Scientist: A loop proline, ringed by antibody side chains, marks this site on a gammaproteobacterial molybdopterin converting factor.

The target is: MNDDLANITLEANGALIDHLGETAEIAMGPPYTVERVRGVAAERWPAAVGLISQSACARGDALLADDDEVTDGETIVLVPPVSGG

The starting antibody Fv is: VH: DVQLQESGPSLVKPSQTLSLTCSVTGDLVARRVWSWIRKFPGNRLEYMGFVDSDGKTDYNPSLKSRISITRDTSKNQYYLDLNSVTTEDTATYYCANLLRGYWGQGTLVTVSA VL: DIVLTQSPATLSVTPGNSVSLSCRASQSVNTVLHWYQQKSHESPRLLIKYATKLESGIPSRFSGSGSGTDFTLSINSVETEDFGMYFCQQLDDLPWTFGGGTKLEIK

Predicted complex (target, then binder):
């Protein structure tokens, strides 16, 4: 049993829903950062690597930086970019 | 350290199925995305397909009717089957994790009568 | 399929000089472009992820830049061990594709 895993709920928006559904759960080991969340998500949904890499991560209404910490049981919102010429 | 090793025949006759095995050590096949790539004479690289952590596959449309990628998580291996090969399938075949940049050493497969 | 065009096909350089290698995509791949080095009889070695992120263990003389359709791999002060093939790869859209490569050789 790996005691280092954090369980994170991802809430998908926009085109990401076609890949992840409206919500999905991931398990991740350290480092417990937003950047790591993107990496684990890209490995789980490799067809969406591009879209995930470009998505903002949010906690509630607050945008997160890649080095921000995430915690077990947390919900992280993935917000894909809006193509606006 | 993660290591990938291709194994299988080096010579296959036209119209046969090319079958390769990738053996993985240092990581679990069940947890990652694993690809097959080939390099033709003249250094052109072609992505062939992947199998993901859910066991779902993606195949290059150029190979769709001929390719199958499977895995056996209990053996920590994944496999390539390429049906109905021709001399145009002569290449060095690599197993890889393209998201992490891990590659096997490659195995040359020649398709010849 | 997204076509990646690398130029020049061959680049001759004297060790100690700096070079830039080009990769151009037929449509935007945003920043989802990786760079590989492959020496004779070796497997590809990942240098740069996501256009600009230097892979762990790769010398700092390597750097990447660009986004959208126009990407550059730069090598400052080329060393003799840097000679070989260089490939770009996009992972923005399936099927994933590779560039045709640039051969870096001693002048």
């Amino acid at each position: 049993m790996n005691d280092d895993l954090a369980n994170i709920t991802l809430e998908a928006n926009g085109a990401l829903i076609d890949h992840l559904g409206e919500t999905a759960e991931i398990a991740m080991g350290p480092p417990y950062t937003v950047e790591r969340v993107r990496g684990v998500a890209a490995e789980r949904w490799p067809a969406a690597v591009g879209l995930i890499s470009q998505s903002a991560c949010a906690r509630g209404d607050a945008l997160l930086a890649d080095d921000d910490e995430v915690t077990d049981g947390e919900t992280i919102v993935l917000v894909p970019p809006v193509s606006g010429g | 350290d993660v290591q990938l090793q291709e194994s299988g025949p080096s010579l296959v006759k036209p119209s046969q199925t090319l079958s390769l095995t990738c053996s993985v050590t240092g990581d679990l096949v069940a947890r990652r995305v694993w690809s097959w790539i080939r390099k033709f004479p003249g250094n052109r690289l072609e992505y062939m397909g992947f199998v993901d952590s859910d066991g779902k596959t993606d195949y290059n449309p150029s190979l769709k009717s001929r390719i199958s990628i499977t895995r056996d998580t209990s053996k920590n291996q994944y496999y390539l089957d390429l049906n109905s090969v021709t001399t145009e399938d002569t290449a060095t075949y690599y197993c890889a994790n393209l998201l992490r940049g891990y590659w096997g050493q490659g195995t040359l497969v020649t398709v010849s009568a | 399929d997204i076509v990646l065009t690398q130029s020049p096909a061959t680049l001759s350089v004297t060790p100690g000089n700096s070079v830039s290698l080009s990769c151009r995509a037929s449509q935007s791949v945003n920043t989802v472009l990786h760079w590989y080095q492959q020496k004779s009889h070796e497997s590809p070695r990942l240098l740069i992820k996501y256009a600009t992120k230097l892979e762990s263990g790769i010398p700092s003389r390597f750097s990447g830049s660009g986004s959208g359709t126009d990407f550059t791999l730069s090598i400052n002060s080329v060393e003799t061990e840097d000679f070989g093939m260089y490939f770009c790869q996009q992972l923005d859209d399936l099927p994933w594709t590779f560039g045709g490569g640039t051969k870096l050789e001693i002048k």

Colleague: That is the target's Pro46. Every structure and binding outcome here is computed, not measured. Numbering runs sequentially along each chain, and I call the binder's residues heavy or light.

Scientist: If the starting design acquires light Leu94Thr, which way does binding move?

Colleague: Downward, the prediction says. Both side chains touch target Ala47 from CDR-L3. Threonine is smaller and more polar, but the contacts don't explain the drop, and heavy Phe50 even gains contact with that alanine.

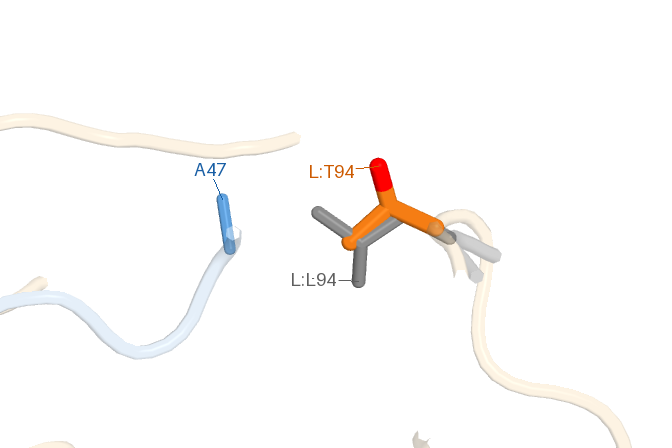
Light Leu94Thr beside target Ala47, with the old side chain gray, the new one orange and the target blue. Each close-up shows one of several predicted models, with close polar atoms joined by dashes; the description keeps to bonds found in a majority of the models.

Scientist: Do heavy Leu99Val and light Asn30Ser together reduce affinity?

Colleague: Yes, predicted affinity decreases. In CDR-H3, valine keeps target Glu43 but trades Val49 for Ala42. In CDR-L1, serine touches target Gln54 without asparagine's hydrogen bond. Either shortening could be responsible.

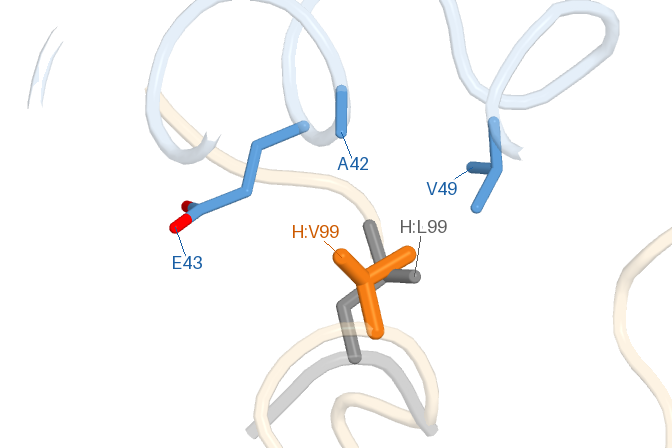
Heavy Leu99Val with target Ala42, Glu43 and Val49.

Scientist: Would light Tyr50Thr with light Trp96Lys be a gain or a loss?

Colleague: A large predicted loss. The tyrosine lies against target Ser53 and the tryptophan against Pro46. With both rings gone, the antibody cannot be placed reliably. Lost aromatic packing is a plausible cause.

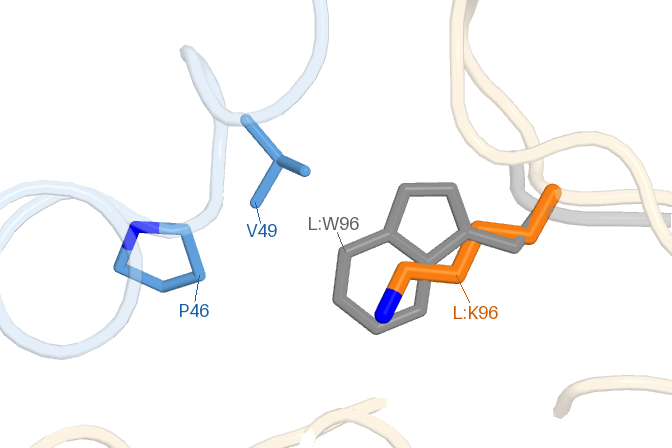
Light Trp96Lys, laid onto the earlier pose, with target Pro46 and Val49.

Scientist: With heavy Val33Asn and heavy Asp54Glu, would the binder hold on more firmly?

Colleague: No, far less firmly, as modelled. The valine rests on target Glu43 and Pro46, and the aspartate forms a salt bridge with Arg44. The variant's placement is too uncertain to read new contacts, though polar asparagine may suit the proline poorly.

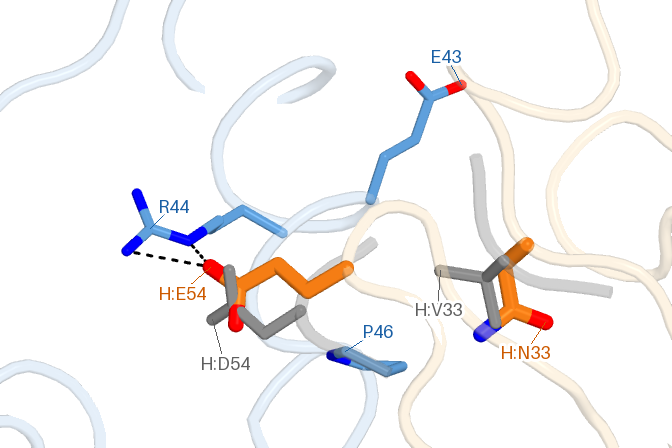
Heavy Val33Asn and Asp54Glu with target Glu43, Arg44 and Pro46.

Scientist: How does binding shift, if at all, with heavy Asp58Glu?

Colleague: No real shift is predicted. Neither acid makes lasting contact with the target from this CDR-H2 position.

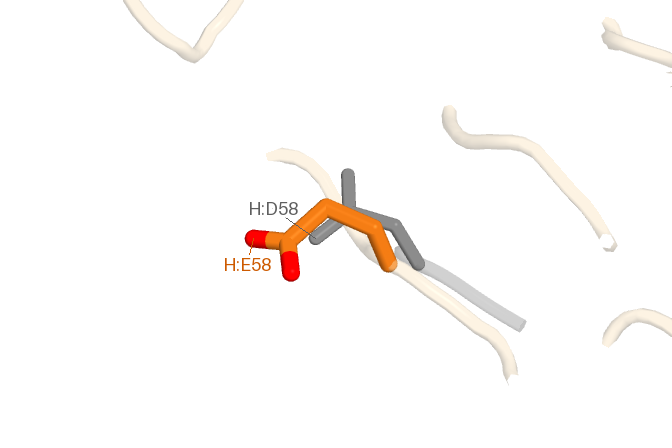
Heavy Asp58Glu, with no target residue close enough to draw.

Scientist: Suppose the next trial brings heavy Phe50Thr. Where does binding go?

Colleague: Downward, in the prediction. This CDR-H2 ring covers target Pro46, whereas threonine makes no stable contact. Heavy Val33 and heavy Ser53 gain backbone hydrogen bonds with target Glu43, but apparently these cannot replace the ring.

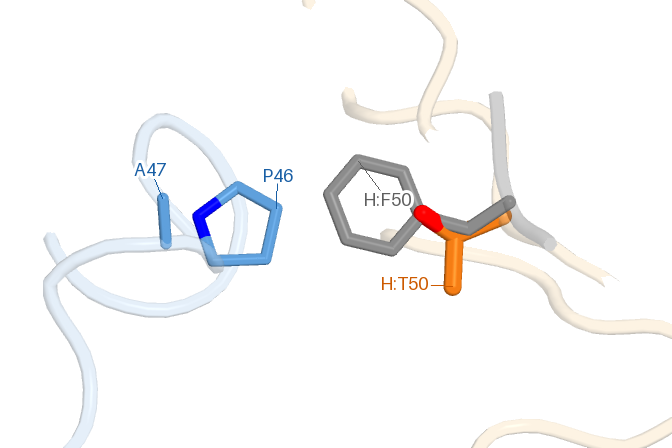
Heavy Phe50Thr with target Pro46 and Ala47.

Scientist: Does heavy Phe50Trp with heavy Asp54Glu reduce affinity?

Colleague: No, computed affinity seems steady. Tryptophan covers target Pro46 and reaches Ala47, while glutamate preserves the Arg44 salt bridge. That casts suspicion on heavy Val33Asn in the earlier pair. The starting design remains the best design so far.

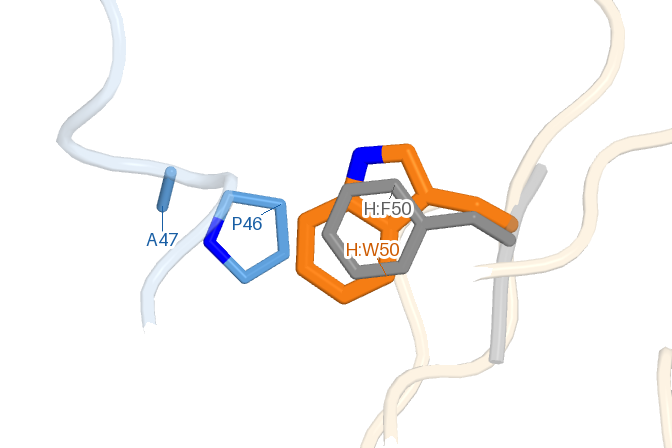
Heavy Phe50Trp with target Pro46 and Ala47.

Scientist: Is heavy Asp52Ser with light Val32Thr a gain or a loss?

Colleague: A predicted gain, and both carry forward. Serine keeps the aspartate's contact with target Pro46 and adds Arg44. Threonine settles against target Gly50, where valine only grazes Val49, Gly50 and Ser53. Heavy Arg32 and Val33 gain contacts with target Glu43, although the arginine nears the like-charged target Arg36 and light Lys53 loses its salt bridge to target Glu35. Neither substitution can be credited alone.

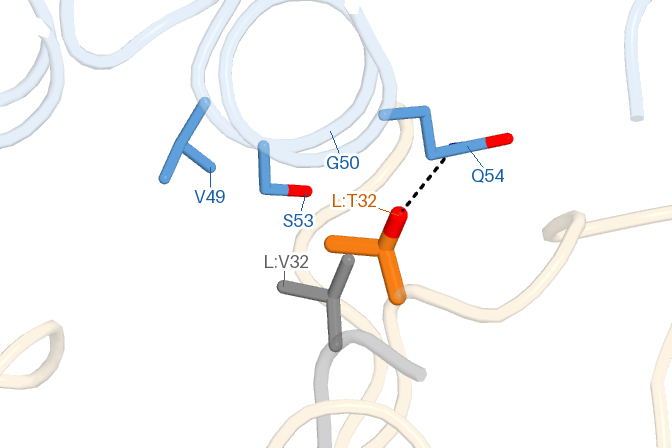
Light Val32Thr with target Val49, Gly50, Ser53 and Gln54.

Scientist: Would light Thr32Tyr make that new design hold more firmly?

Colleague: No, the expected hold is far weaker. Tyrosine keeps target Gly50 and adds Gln54, while target Val49 loses light Tyr50 and gains light Leu91. Glycine lets a partner approach the helix closely, so a bulky ring may disturb the fit.

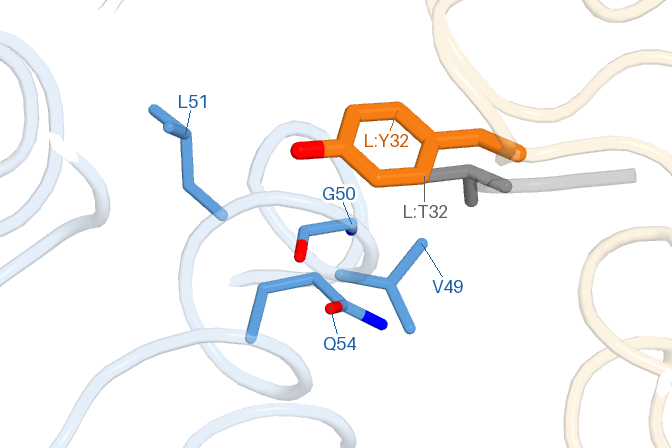
Light Thr32Tyr with target Val49, Gly50, Leu51 and Gln54.

Scientist: How does binding shift with heavy Arg32Ile and light Asn30Glu?

Colleague: Predicted binding shifts downward. Isoleucine still touches target Glu43 and removes a like charge near Arg36, and glutamate still touches target Gln54. The contacts offer no clear cause, though a more negative binder may suit Glu43 less well.

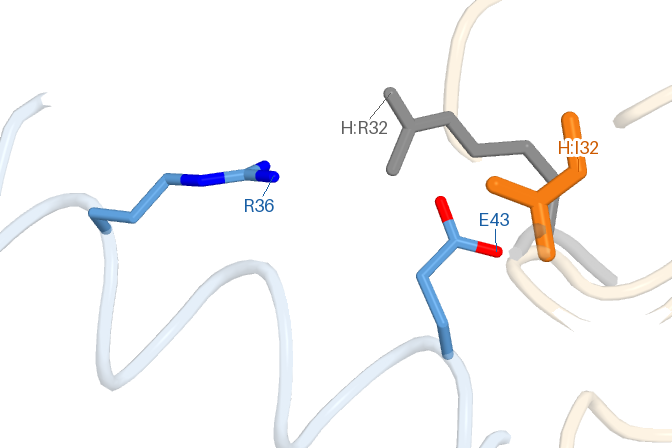
Heavy Arg32Ile with target Arg36 and Glu43.

Scientist: If the best design so far acquires heavy Val33Ala, which way does binding move?

Colleague: Upward, by prediction, so it is kept. Like valine, this CDR-H1 alanine touches target Glu43 and Pro46 and hydrogen-bonds to Glu43 through its backbone. Heavy Arg100 loses both its salt bridge to that glutamate and its proximity to target Arg36. A smaller side chain may fit more easily, but the contacts don't settle it.

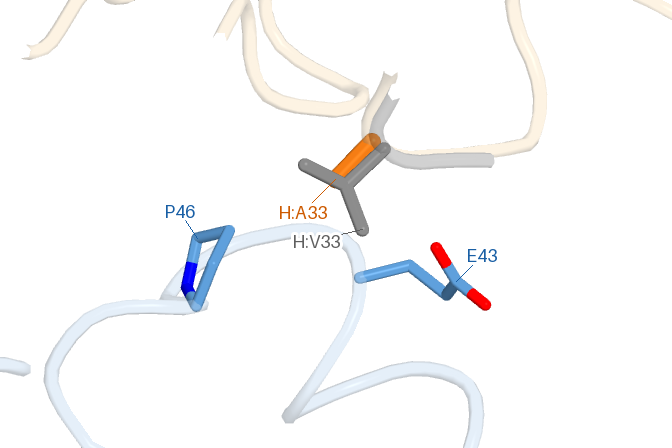
Heavy Val33Ala with target Glu43 and Pro46.

Scientist: Do light Asp93Glu and light Leu94Thr reduce affinity?

Colleague: No, modelled affinity seems steady, and neither is adopted. Neither acid engages the target, and threonine retains target Ala47. Target Glu43 regains heavy Arg100 but loses a hydrogen bond from heavy Asn97. The threonine's earlier cost seems to depend on context.

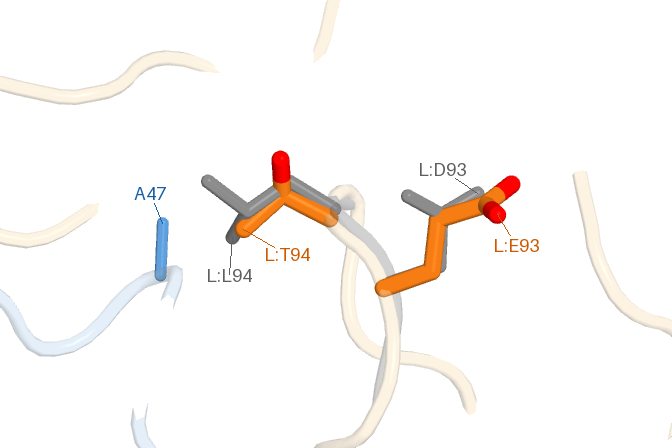
Light Leu94Thr and Asp93Glu with target Ala47.

Scientist: Would heavy Asp54Gln with light Asn30Leu be a gain or a loss?

Colleague: A computed loss. The salt bridge to target Arg44 becomes a hydrogen bond, while leucine stays against target Gln54. Losing the charge pair is a plausible cause, but this trial doesn't isolate it.

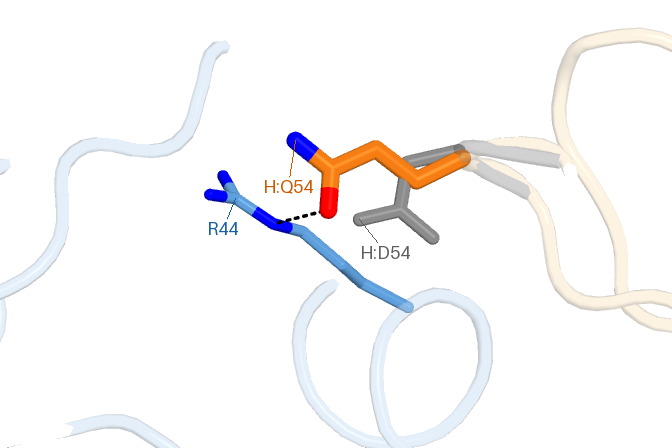
Heavy Asp54Gln with target Arg44.

Scientist: With heavy Leu99Tyr and light Tyr50Trp, is the hold firmer?

Colleague: No, it is predicted to loosen. The new tyrosine keeps target Ala42 and Val49 but exchanges Glu43 for Gly39. Tryptophan preserves contact with target Val49 and Ser53. Despite added contacts elsewhere, either larger side chain may fit awkwardly against these helices.

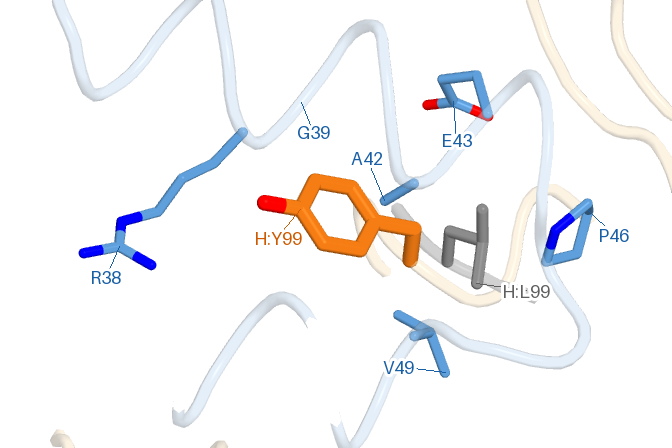
Heavy Leu99Tyr with target residues including Gly39, Ala42, Glu43 and Val49.

Scientist: Can you tell me how binding shifts with heavy Ser53Glu?

Colleague: Downward, as computed. Glutamate gains a salt bridge to target Arg44 and keeps the backbone-to-backbone bond with Glu43. However, the serine hydroxyl's hydrogen bonds to the backbone of both residues vanish, and these appear to matter more.

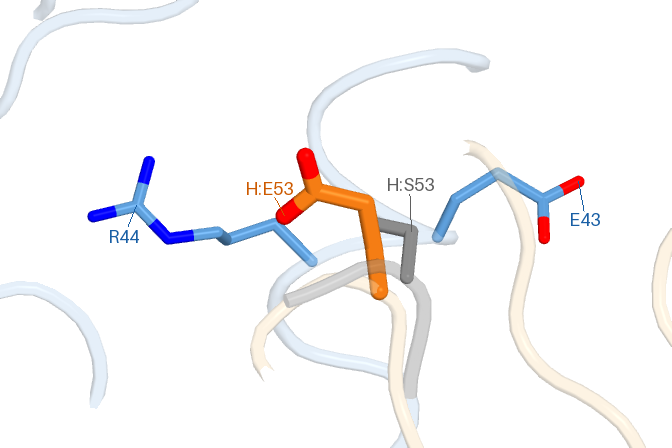
Heavy Ser53Glu with target Glu43 and Arg44.

Scientist: Where would binding move with heavy Ser52Gln and light Tyr50Phe?

Colleague: Sharply downward, the prediction says. Phenylalanine keeps target Val49 and Ser53. Glutamine keeps target Pro46 and bonds to the Arg44 backbone, while heavy Ser53 loses its own bond there and its packing against target Glu43. Glutamine may displace its neighbour, though the missing tyrosine hydroxyl could also contribute.

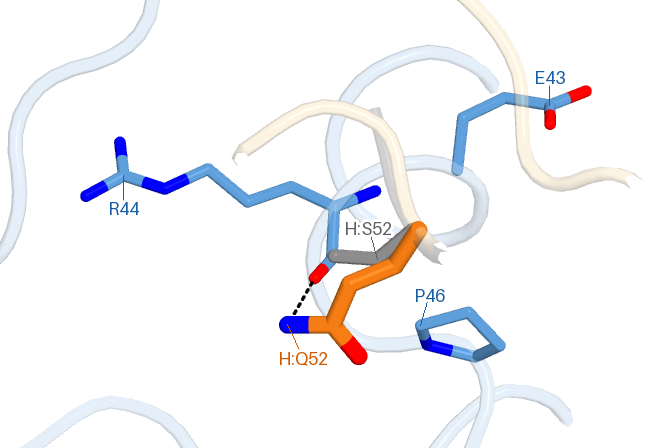
Heavy Ser52Gln with target Glu43, Arg44 and Pro46.

Scientist: Does heavy Asp58Glu reduce affinity in the present background?

Colleague: No, predicted affinity again holds steady. Neither side chain settles on the target, and the aspartate stays.

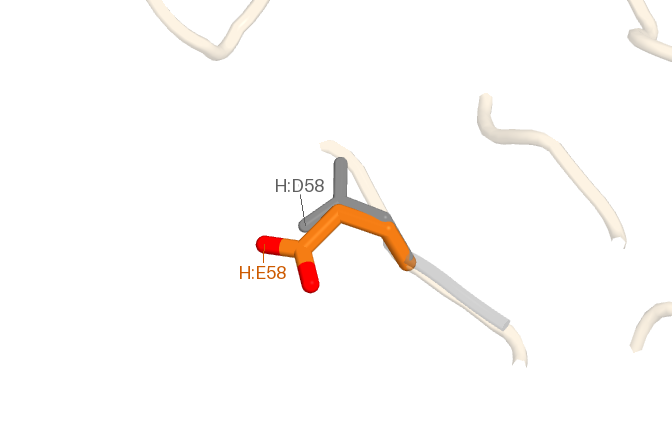
Heavy Asp58Glu, with no target residue near enough to show.

Scientist: Is heavy Ser53Arg with light Ser28Thr a gain or a loss?

Colleague: An expected loss. Arginine reaches target Val40 and the Ala27 backbone, but gives up serine's side-chain bonds to the backbone of target Glu43 and Arg44. Light position 28 has no lasting contact either way, so I suspect the lost heavy-chain hydroxyl, as with glutamate.

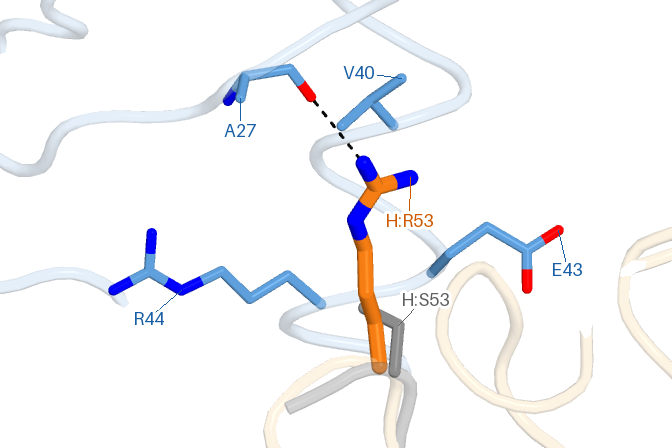
Heavy Ser53Arg with target Ala27, Val40, Glu43 and Arg44.

Scientist: Which design is best overall?

Colleague: The one carrying heavy Val33Ala, heavy Asp52Ser and light Val32Thr. It has a confidently modelled interface and is predicted to bind better than the start.

Its sequence is: VH: DVQLQESGPSLVKPSQTLSLTCSVTGDLVARRAWSWIRKFPGNRLEYMGFVSSDGKTDYNPSLKSRISITRDTSKNQYYLDLNSVTTEDTATYYCANLLRGYWGQGTLVTVSA VL: DIVLTQSPATLSVTPGNSVSLSCRASQSVNTTLHWYQQKSHESPRLLIKYATKLESGIPSRFSGSGSGTDFTLSINSVETEDFGMYFCQQLDDLPWTFGGGTKLEIK

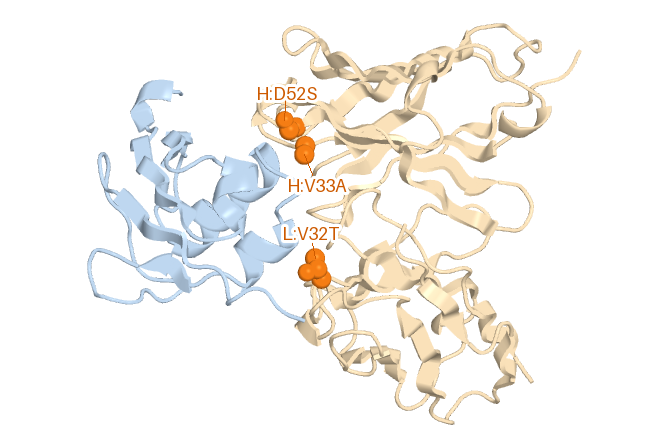
The whole final complex, with the target pale blue, the binder pale orange and the changed side chains as orange spheres.

Scientist: What does this target want from a binder?

Colleague: The predictions favor aromatic cover for target Pro46, from heavy Phe50 and probably light Trp96, with small residues alongside: alanine at heavy 33 and serines at heavy 52 and 53, the latter bonding to the backbone of target Glu43 and Arg44. Paired substitutions suggest, less certainly, keeping an acid at heavy 54 for target Arg44, heavy Arg32 and Leu99 near target Glu43, and light Asn30, Thr32 and Tyr50 along the target helix from Val49 to Gln54.

They disfavor stripping the ring from heavy 50, putting a bulky ring at light 32, or lengthening heavy 53 and probably heavy 52, even when the longer side chain offers a new salt bridge or hydrogen bond.